# A nanobody against a Rhodococcus quinol monooxygenase

How does a binder hold a surface where charged and greasy side chains sit side by side? On our target, a putative quinol monooxygenase from Rhodococcus, the site spans helices and a strand. Arginines and carboxylates lie among hydrophobic residues and backbone groups, and covering a polar group costs energy unless something replaces the water around it.

The target sequence is: MTVTTLARYEVDAESLQGVLDALLVAARLTRAEAGNLYFHAYVTDNDSIVLLEGWESQASLDEHRRTDHFQDVILGEIAPRLVSRAVETLHPAFEGEFS

We start from this nanobody: QVQLVESGGGSVQAGGSLRLSCAASGRTFSINAMAWFRQAPGKERENVAVINLRDGSTYYAESVKGRFTISRDNAKNTVYLQMNSLKPEDTAVYYCAAGDPSGSRDPLDIAVYYWGQGTQVTVSS

Here is the predicted structure of the unmutated complex.
Amino acid sequence: MTVTTLARYEVDAESLQGVLDALLVAARLTRAEAGNLYFHAYVTDNDSIVLLEGWESQASLDEHRRTDHFQDVILGEIAPRLVSRAVETLHPAFEGEFS
Amino acid sequence: QVQLVESGGGSVQAGGSLRLSCAASGRTFSINAMAWFRQAPGKERENVAVINLRDGSTYYAESVKGRFTISRDNAKNTVYLQMNSLKPEDTAVYYCAAGDPSGSRDPLDIAVYYWGQGTQVTVSS
């Protein structure tokens, strides 16, 4: 069963570009993972970062969280630069028809 | 990386108590929530308790509410699960977990980045 996650990163304006530079590295490596369906990154008008991620299964997401780019870049480099972060699982509002 | 080491598991008679400990080491700044999960034979792993490391708030599964208490020490590198009024259905391997709190309406829905090895709790009749 596929898993969709939404992550929101809050960051000071001074840190935004540095976080985005590191995130690009992590995004490239994440999109190369066999279990990744998509990895989309957005910047809001309030300079928040939003990540929308699709995974083939919970096992694929668990494997992602053990990778070097998650551990070293997301948690090691990006997370200390954030004001806050939150991650939640999303569920399809509609079956198949509007995906 | 963060390493999680559980201790305190064992056997106890129904109605008894146990206290589990989970020591976190390494890049502990990278985690904002810790939790206890359990897995009984033939069942899926379930979250039983969460503590938010930033504000100290705690949350419990309905099946353990009022009997189990999650807490942390002053150094904030160790969390505990005090389990009182234990029942045979509490028998499981208990796992420490660490990650981020969910932004969702279910506070037991946390993003787990690290798991401990598990410690066995057995409650006999």

Numbering runs sequentially along each chain, without an antibody numbering scheme. Every structure and binding effect here is computed, and none is measured. All mutations are in the binder, and each variant is built on and compared with the running best.

## p.Arg27Tyr

We begin in CDR1, where p.Arg27Tyr is predicted to destabilize the complex. The binder's Arg27 forms a salt bridge with target Asp72 and a hydrogen bond to the backbone of target Gln71. With tyrosine, no reliable binding geometry emerges, plausibly because a neutral ring cannot replace that charge pair.

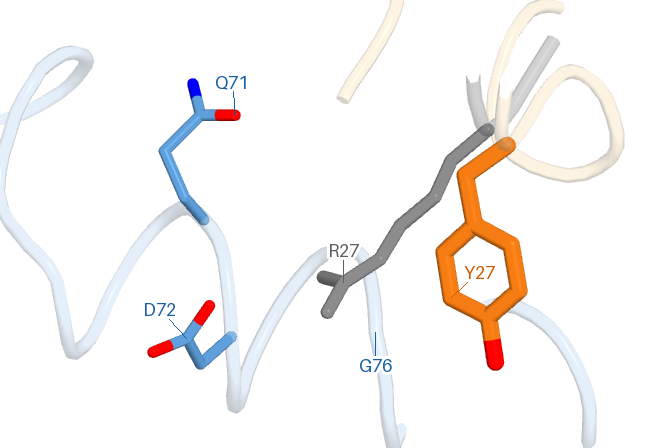
Position 27 in p.Arg27Tyr, with the old side chain gray, the new one orange, and target Gln71, Asp72 and Gly76 blue. These views use one predicted model apiece and draw its polar contacts as dashes; the text goes by what most predictions agree on, which may be fewer bonds.

## p.Tyr114Ser

In CDR3, p.Tyr114Ser is expected to hurt. Tyrosine hydrogen-bonds to target Gln71 and lies against both Gln71 and Leu75. Serine keeps a hydroxyl but probably lacks the reach and surface for either job, and the binder's placement becomes uncertain.

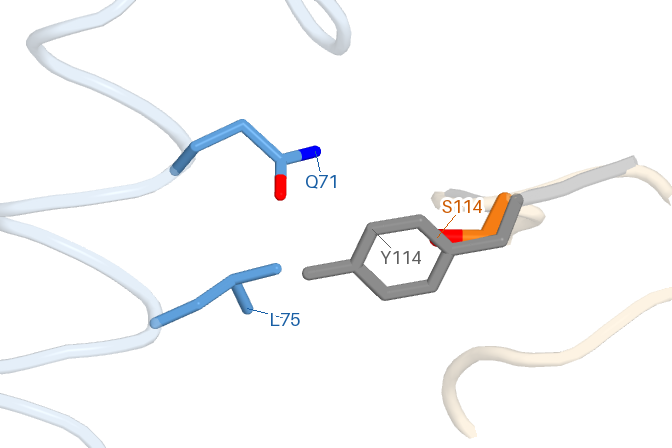
The p.Tyr114Ser mutation beside target Gln71 and Leu75.

## p.Ser104Arg/p.Asp109Ala

The CDR3 pair p.Ser104Arg/p.Asp109Ala scores below the running best. Beforehand, the backbone of Ser104 hydrogen-bonds to target Glu88, while Asp109 only grazes target Thr89. The variant has no dependable pose, and we cannot separate the two mutations' effects.

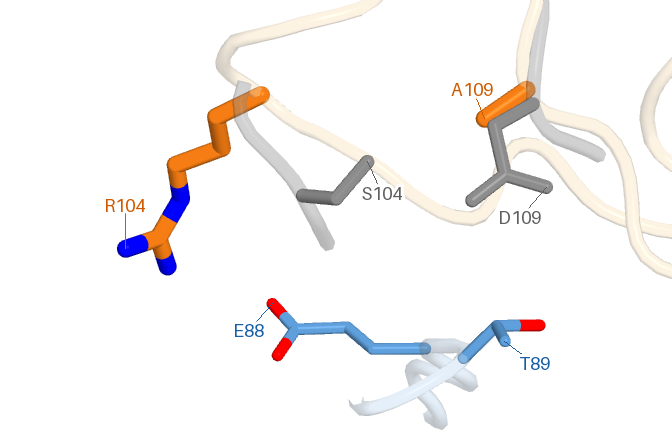
The p.Ser104Arg/p.Asp109Ala pair with target Glu88 and Thr89.

## p.Asp109Lys

The charge reversal p.Asp109Lys is favored by the calculation, and we carry it forward. Aspartate only brushes target Thr89, and lysine makes no lasting target contact. Longer-range electrostatics might contribute, but the contacts do not explain the gain.

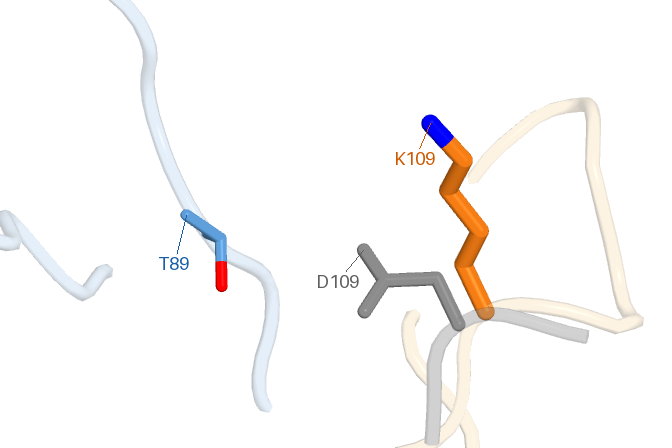
The p.Asp109Lys mutation near target Thr89.

## p.Arg27Tyr/p.Ser102Leu

With p.Arg27Tyr/p.Ser102Leu, the nanobody is much less likely to bind, by the model. Arg27 again gives up its charge, and CDR3's Ser102, which rests against target Glu88, becomes bulky and hydrophobic. No convincing pose remains. Leucine may suit that acidic neighbor poorly, but it is never tested alone.

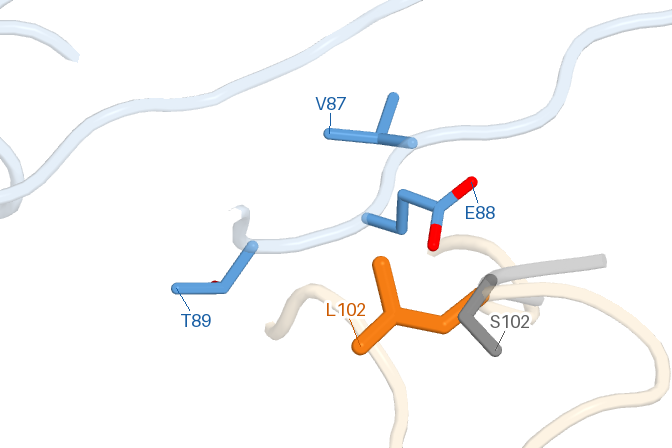
The p.Ser102Leu mutation, with the variant laid onto the earlier pose, beside target Val87, Glu88 and Thr89.

## p.Pro101Thr

The calculation strongly disfavors p.Pro101Thr. This CDR3 proline makes a backbone-to-backbone hydrogen bond with target Val87. Threonine has the backbone atoms to do likewise, yet the model cannot place the variant with confidence. Proline's ring may hold the loop in the shape that bond requires.

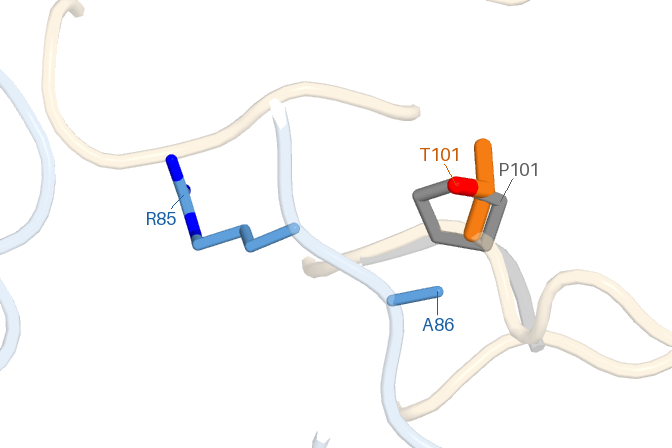
The p.Pro101Thr mutation with target Arg85 and Ala86.

## p.Asn32Gly/p.Arg105Tyr

Together, p.Asn32Gly/p.Arg105Tyr are predicted to stabilize the complex, and both join the running best. Asn32 in CDR1 only skims target Arg85, Arg105 in CDR3 has no persistent contact, and neither replacement holds on to the target.

The changes appear elsewhere. The binder's Arg27 gains a salt bridge to target Asp68 and trades its bond to the Gln71 backbone for packing and a hydrogen bond to that side chain. Binder Gln1 leaves target Gln71, and binder Phe29 leaves target Pro80. The loops may be settling differently, though neither mutation can take the credit alone.

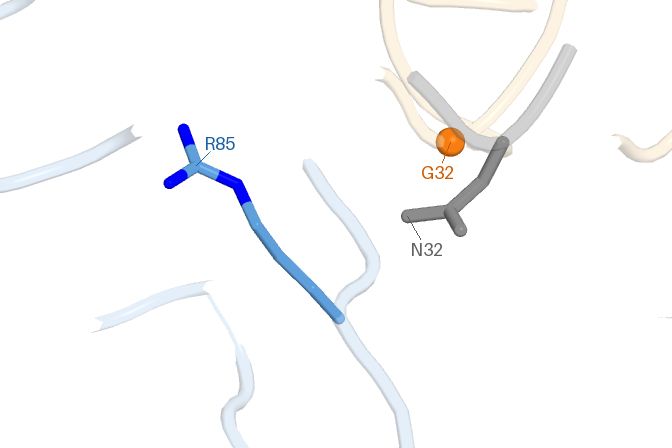
The p.Asn32Gly mutation near target Arg85.

## p.Arg54Gly

In CDR2, p.Arg54Gly scores about level with the running best and is not kept. Arginine hydrogen-bonds to the backbone of target Ala79 and Leu82 and lies against Ser84, whereas glycine keeps none of this. Perhaps those bonds only just repay the cost of desolvating and ordering a long side chain.

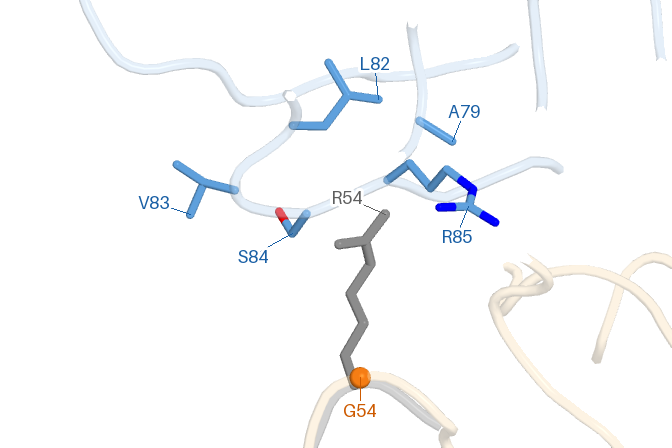
The p.Arg54Gly mutation with target Ala79, Leu82, Val83, Ser84 and Arg85.

## p.Tyr113Phe

Removing one hydroxyl from CDR3, p.Tyr113Phe, is predicted to destabilize the complex severely. Tyr113 sits against target Arg65 and Phe70 and hydrogen-bonds to Arg85. Phenylalanine keeps the ring but yields no trustworthy pose, suggesting that the polar tip matters among these arginines.

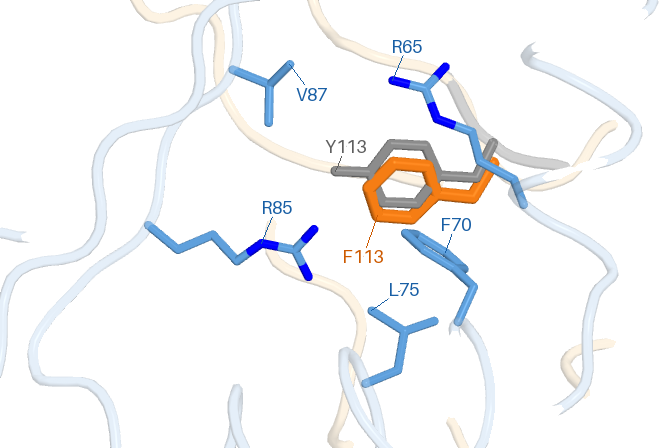
The p.Tyr113Phe mutation among target Arg65, Phe70, Leu75, Arg85 and Val87.

## p.Ala111Val

Also in CDR3, p.Ala111Val scores far below the running best. Alanine and valine both pack against target Val87, so the contacts leave the loss unexplained. A branched side chain may be too bulky here, or may strain the loop.

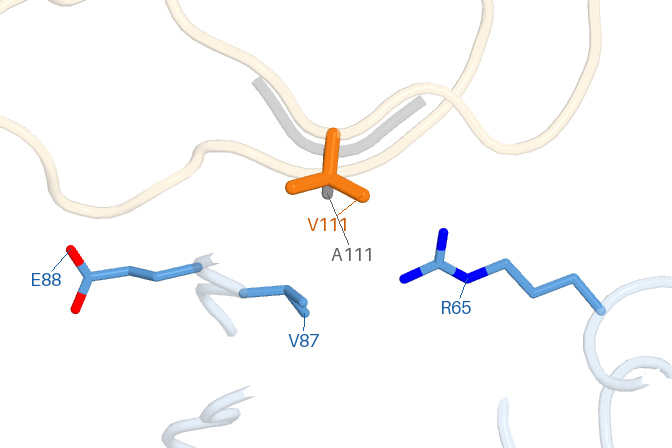
The p.Ala111Val mutation with target Arg65, Val87 and Glu88.

## p.Ser102Gly

The calculation disfavors p.Ser102Gly. Serine and glycine alike make only glancing contact with target Ala86, Val87 and Glu88. Farther away, binder Arg27 loses target Asp68 and slips from the Gln71 side chain back to its backbone, while binder Ser30 and Tyr113 gain packing on target Leu75. A looser CDR3 may shift the whole fit.

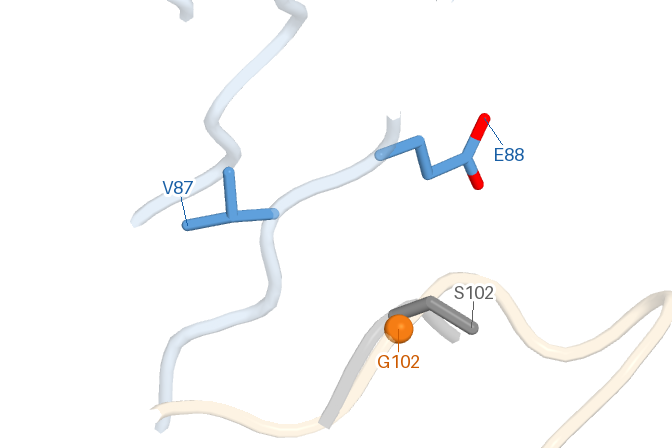
The p.Ser102Gly mutation beside target Val87 and Glu88.

## p.Arg27Leu/p.Tyr114Thr

We expect p.Arg27Leu/p.Tyr114Thr to hurt badly. Arg27 bridges target Asp68 and Asp72 and bonds to Gln71, but leucine finds no stable contact. Tyr114 bonds to target Gln71 and the Arg65 backbone and covers Leu75, while threonine merely brushes Gln71.

The binder shifts. Its Phe29 and Ser30 lose their hold on target Leu75, and Ser30 also leaves Ala79. Its Ile31 meets target Leu82 and Ser84, and its Gln1 returns to Gln71, which apparently cannot make up for the combined loss.

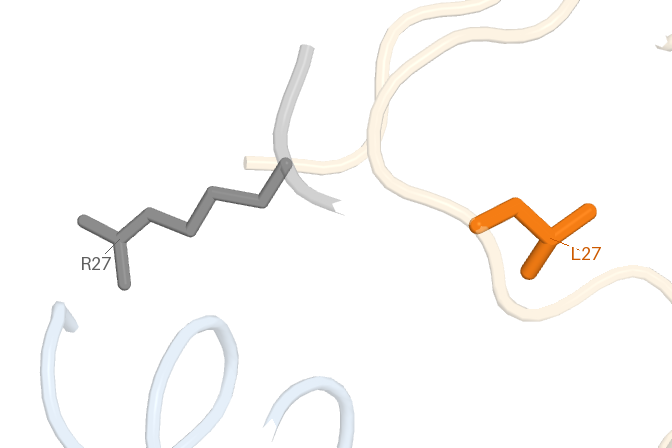
The p.Arg27Leu mutation, with the old binder laid onto the new pose and no target residue close enough to draw.

## p.Tyr114Ser on the updated design

On this background, p.Tyr114Ser is strongly disfavored by the calculation. Tyrosine now bonds to the target's Arg65 backbone as well as touching Gln71 and Leu75, and serine again leaves the pose unresolved. That added bond may be why the penalty is larger.

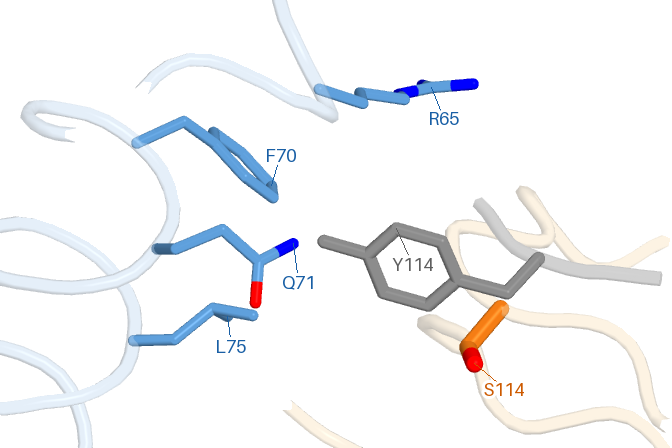
The p.Tyr114Ser mutation with target Arg65, Phe70, Gln71 and Leu75.

## p.Val112Trp

By the model, p.Val112Trp makes binding far less likely. This CDR3 valine hardly reaches target Arg65, and tryptophan gives no credible pose. There is little contact to lose, so the large ring may instead disturb the neighboring binder residues Ala111 and Tyr113.

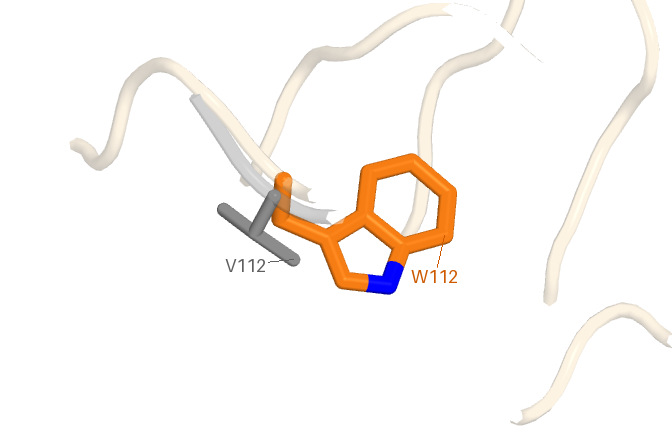
The p.Val112Trp variant laid onto the earlier pose, with no target residue close enough to draw.

## p.Ser30Gly

In CDR1, p.Ser30Gly is predicted to make little difference, so serine stays. Ser30 shares a backbone hydrogen bond with target Leu75 and rests on Ala79 and Pro80. Glycine only skims Leu75 and Ala79, and binder Phe29 loses Leu75 too. The contacts do not tell us why this costs so little.

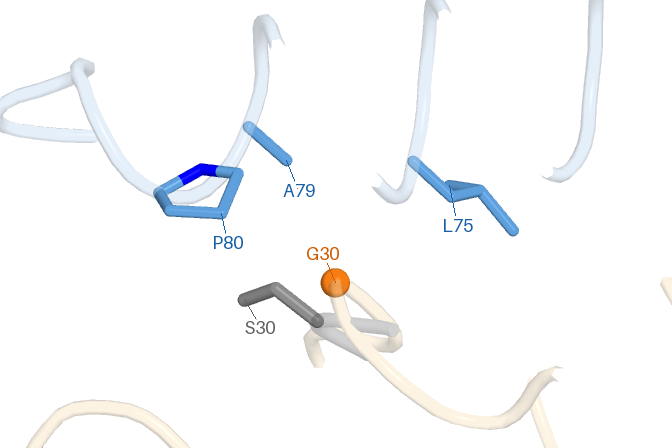
The p.Ser30Gly mutation with target Leu75, Ala79 and Pro80.

## p.Phe29Ile

Next door, p.Phe29Ile is expected to help, and it enters the running best. Both side chains pack against target Leu75. With isoleucine, binder Tyr113 also reaches Leu75, and framework Val2 meets target Gln71. The smaller hydrophobe may let its neighbors settle closer.

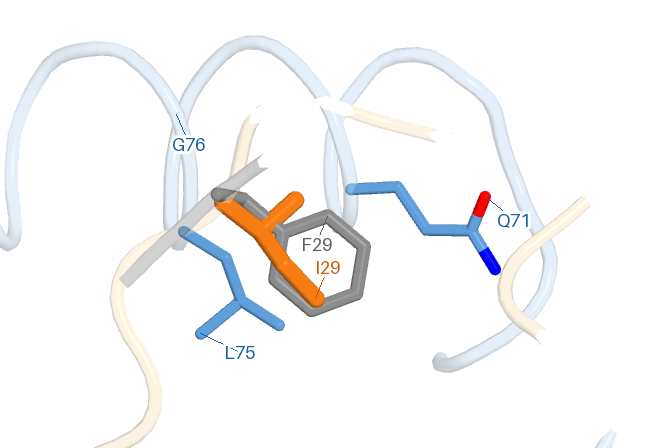
The p.Phe29Ile mutation beside target Gln71, Leu75 and Gly76.

## What this target wants

The best design overall carries p.Phe29Ile/p.Asn32Gly/p.Arg105Tyr/p.Asp109Lys. It scores far above the starting nanobody, and its interface is predicted with confidence.

Its sequence is: QVQLVESGGGSVQAGGSLRLSCAASGRTISIGAMAWFRQAPGKERENVAVINLRDGSTYYAESVKGRFTISRDNAKNTVYLQMNSLKPEDTAVYYCAAGDPSGSYDPLKIAVYYWGQGTQVTVSS

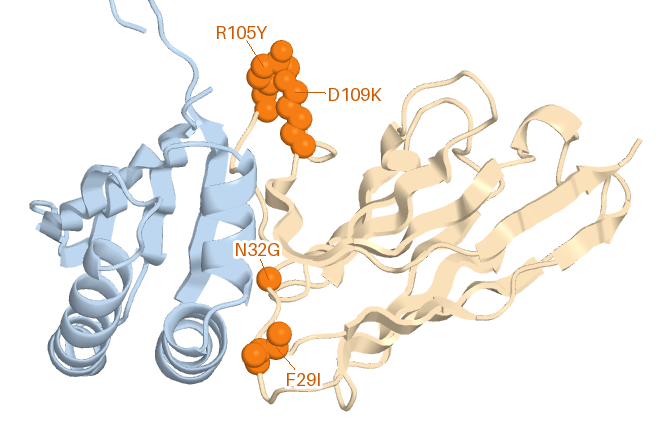
The final complex, with the target pale blue, the binder pale orange, and side chains that differ from the start as orange spheres.

On the helical side, the predictions favor arginine at binder position 27, facing target Asp68, Gln71 and Asp72. Target Leu75 is best covered by isoleucine at 29 and tyrosines at 113 and 114. Tyr113 also lies against target Arg65 and Phe70, and Tyr114 bonds to the Arg65 backbone.

Along the strand, the favored design keeps proline at binder position 101 and a small alanine at 111, both meeting target Val87, with serine at 102. Its Asp100 pairs with target Arg85, although no variant tests that bridge. Lysine at 109, and glycine at 32 together with tyrosine at 105, are favored without steady target contact, while positions 30 and 54 each tolerate glycine.

The predictions argue against removing the charge at 27, shortening Tyr114, stripping the hydroxyl from Tyr113, loosening the loop at 101 or 102, and adding bulk at 111 or 112.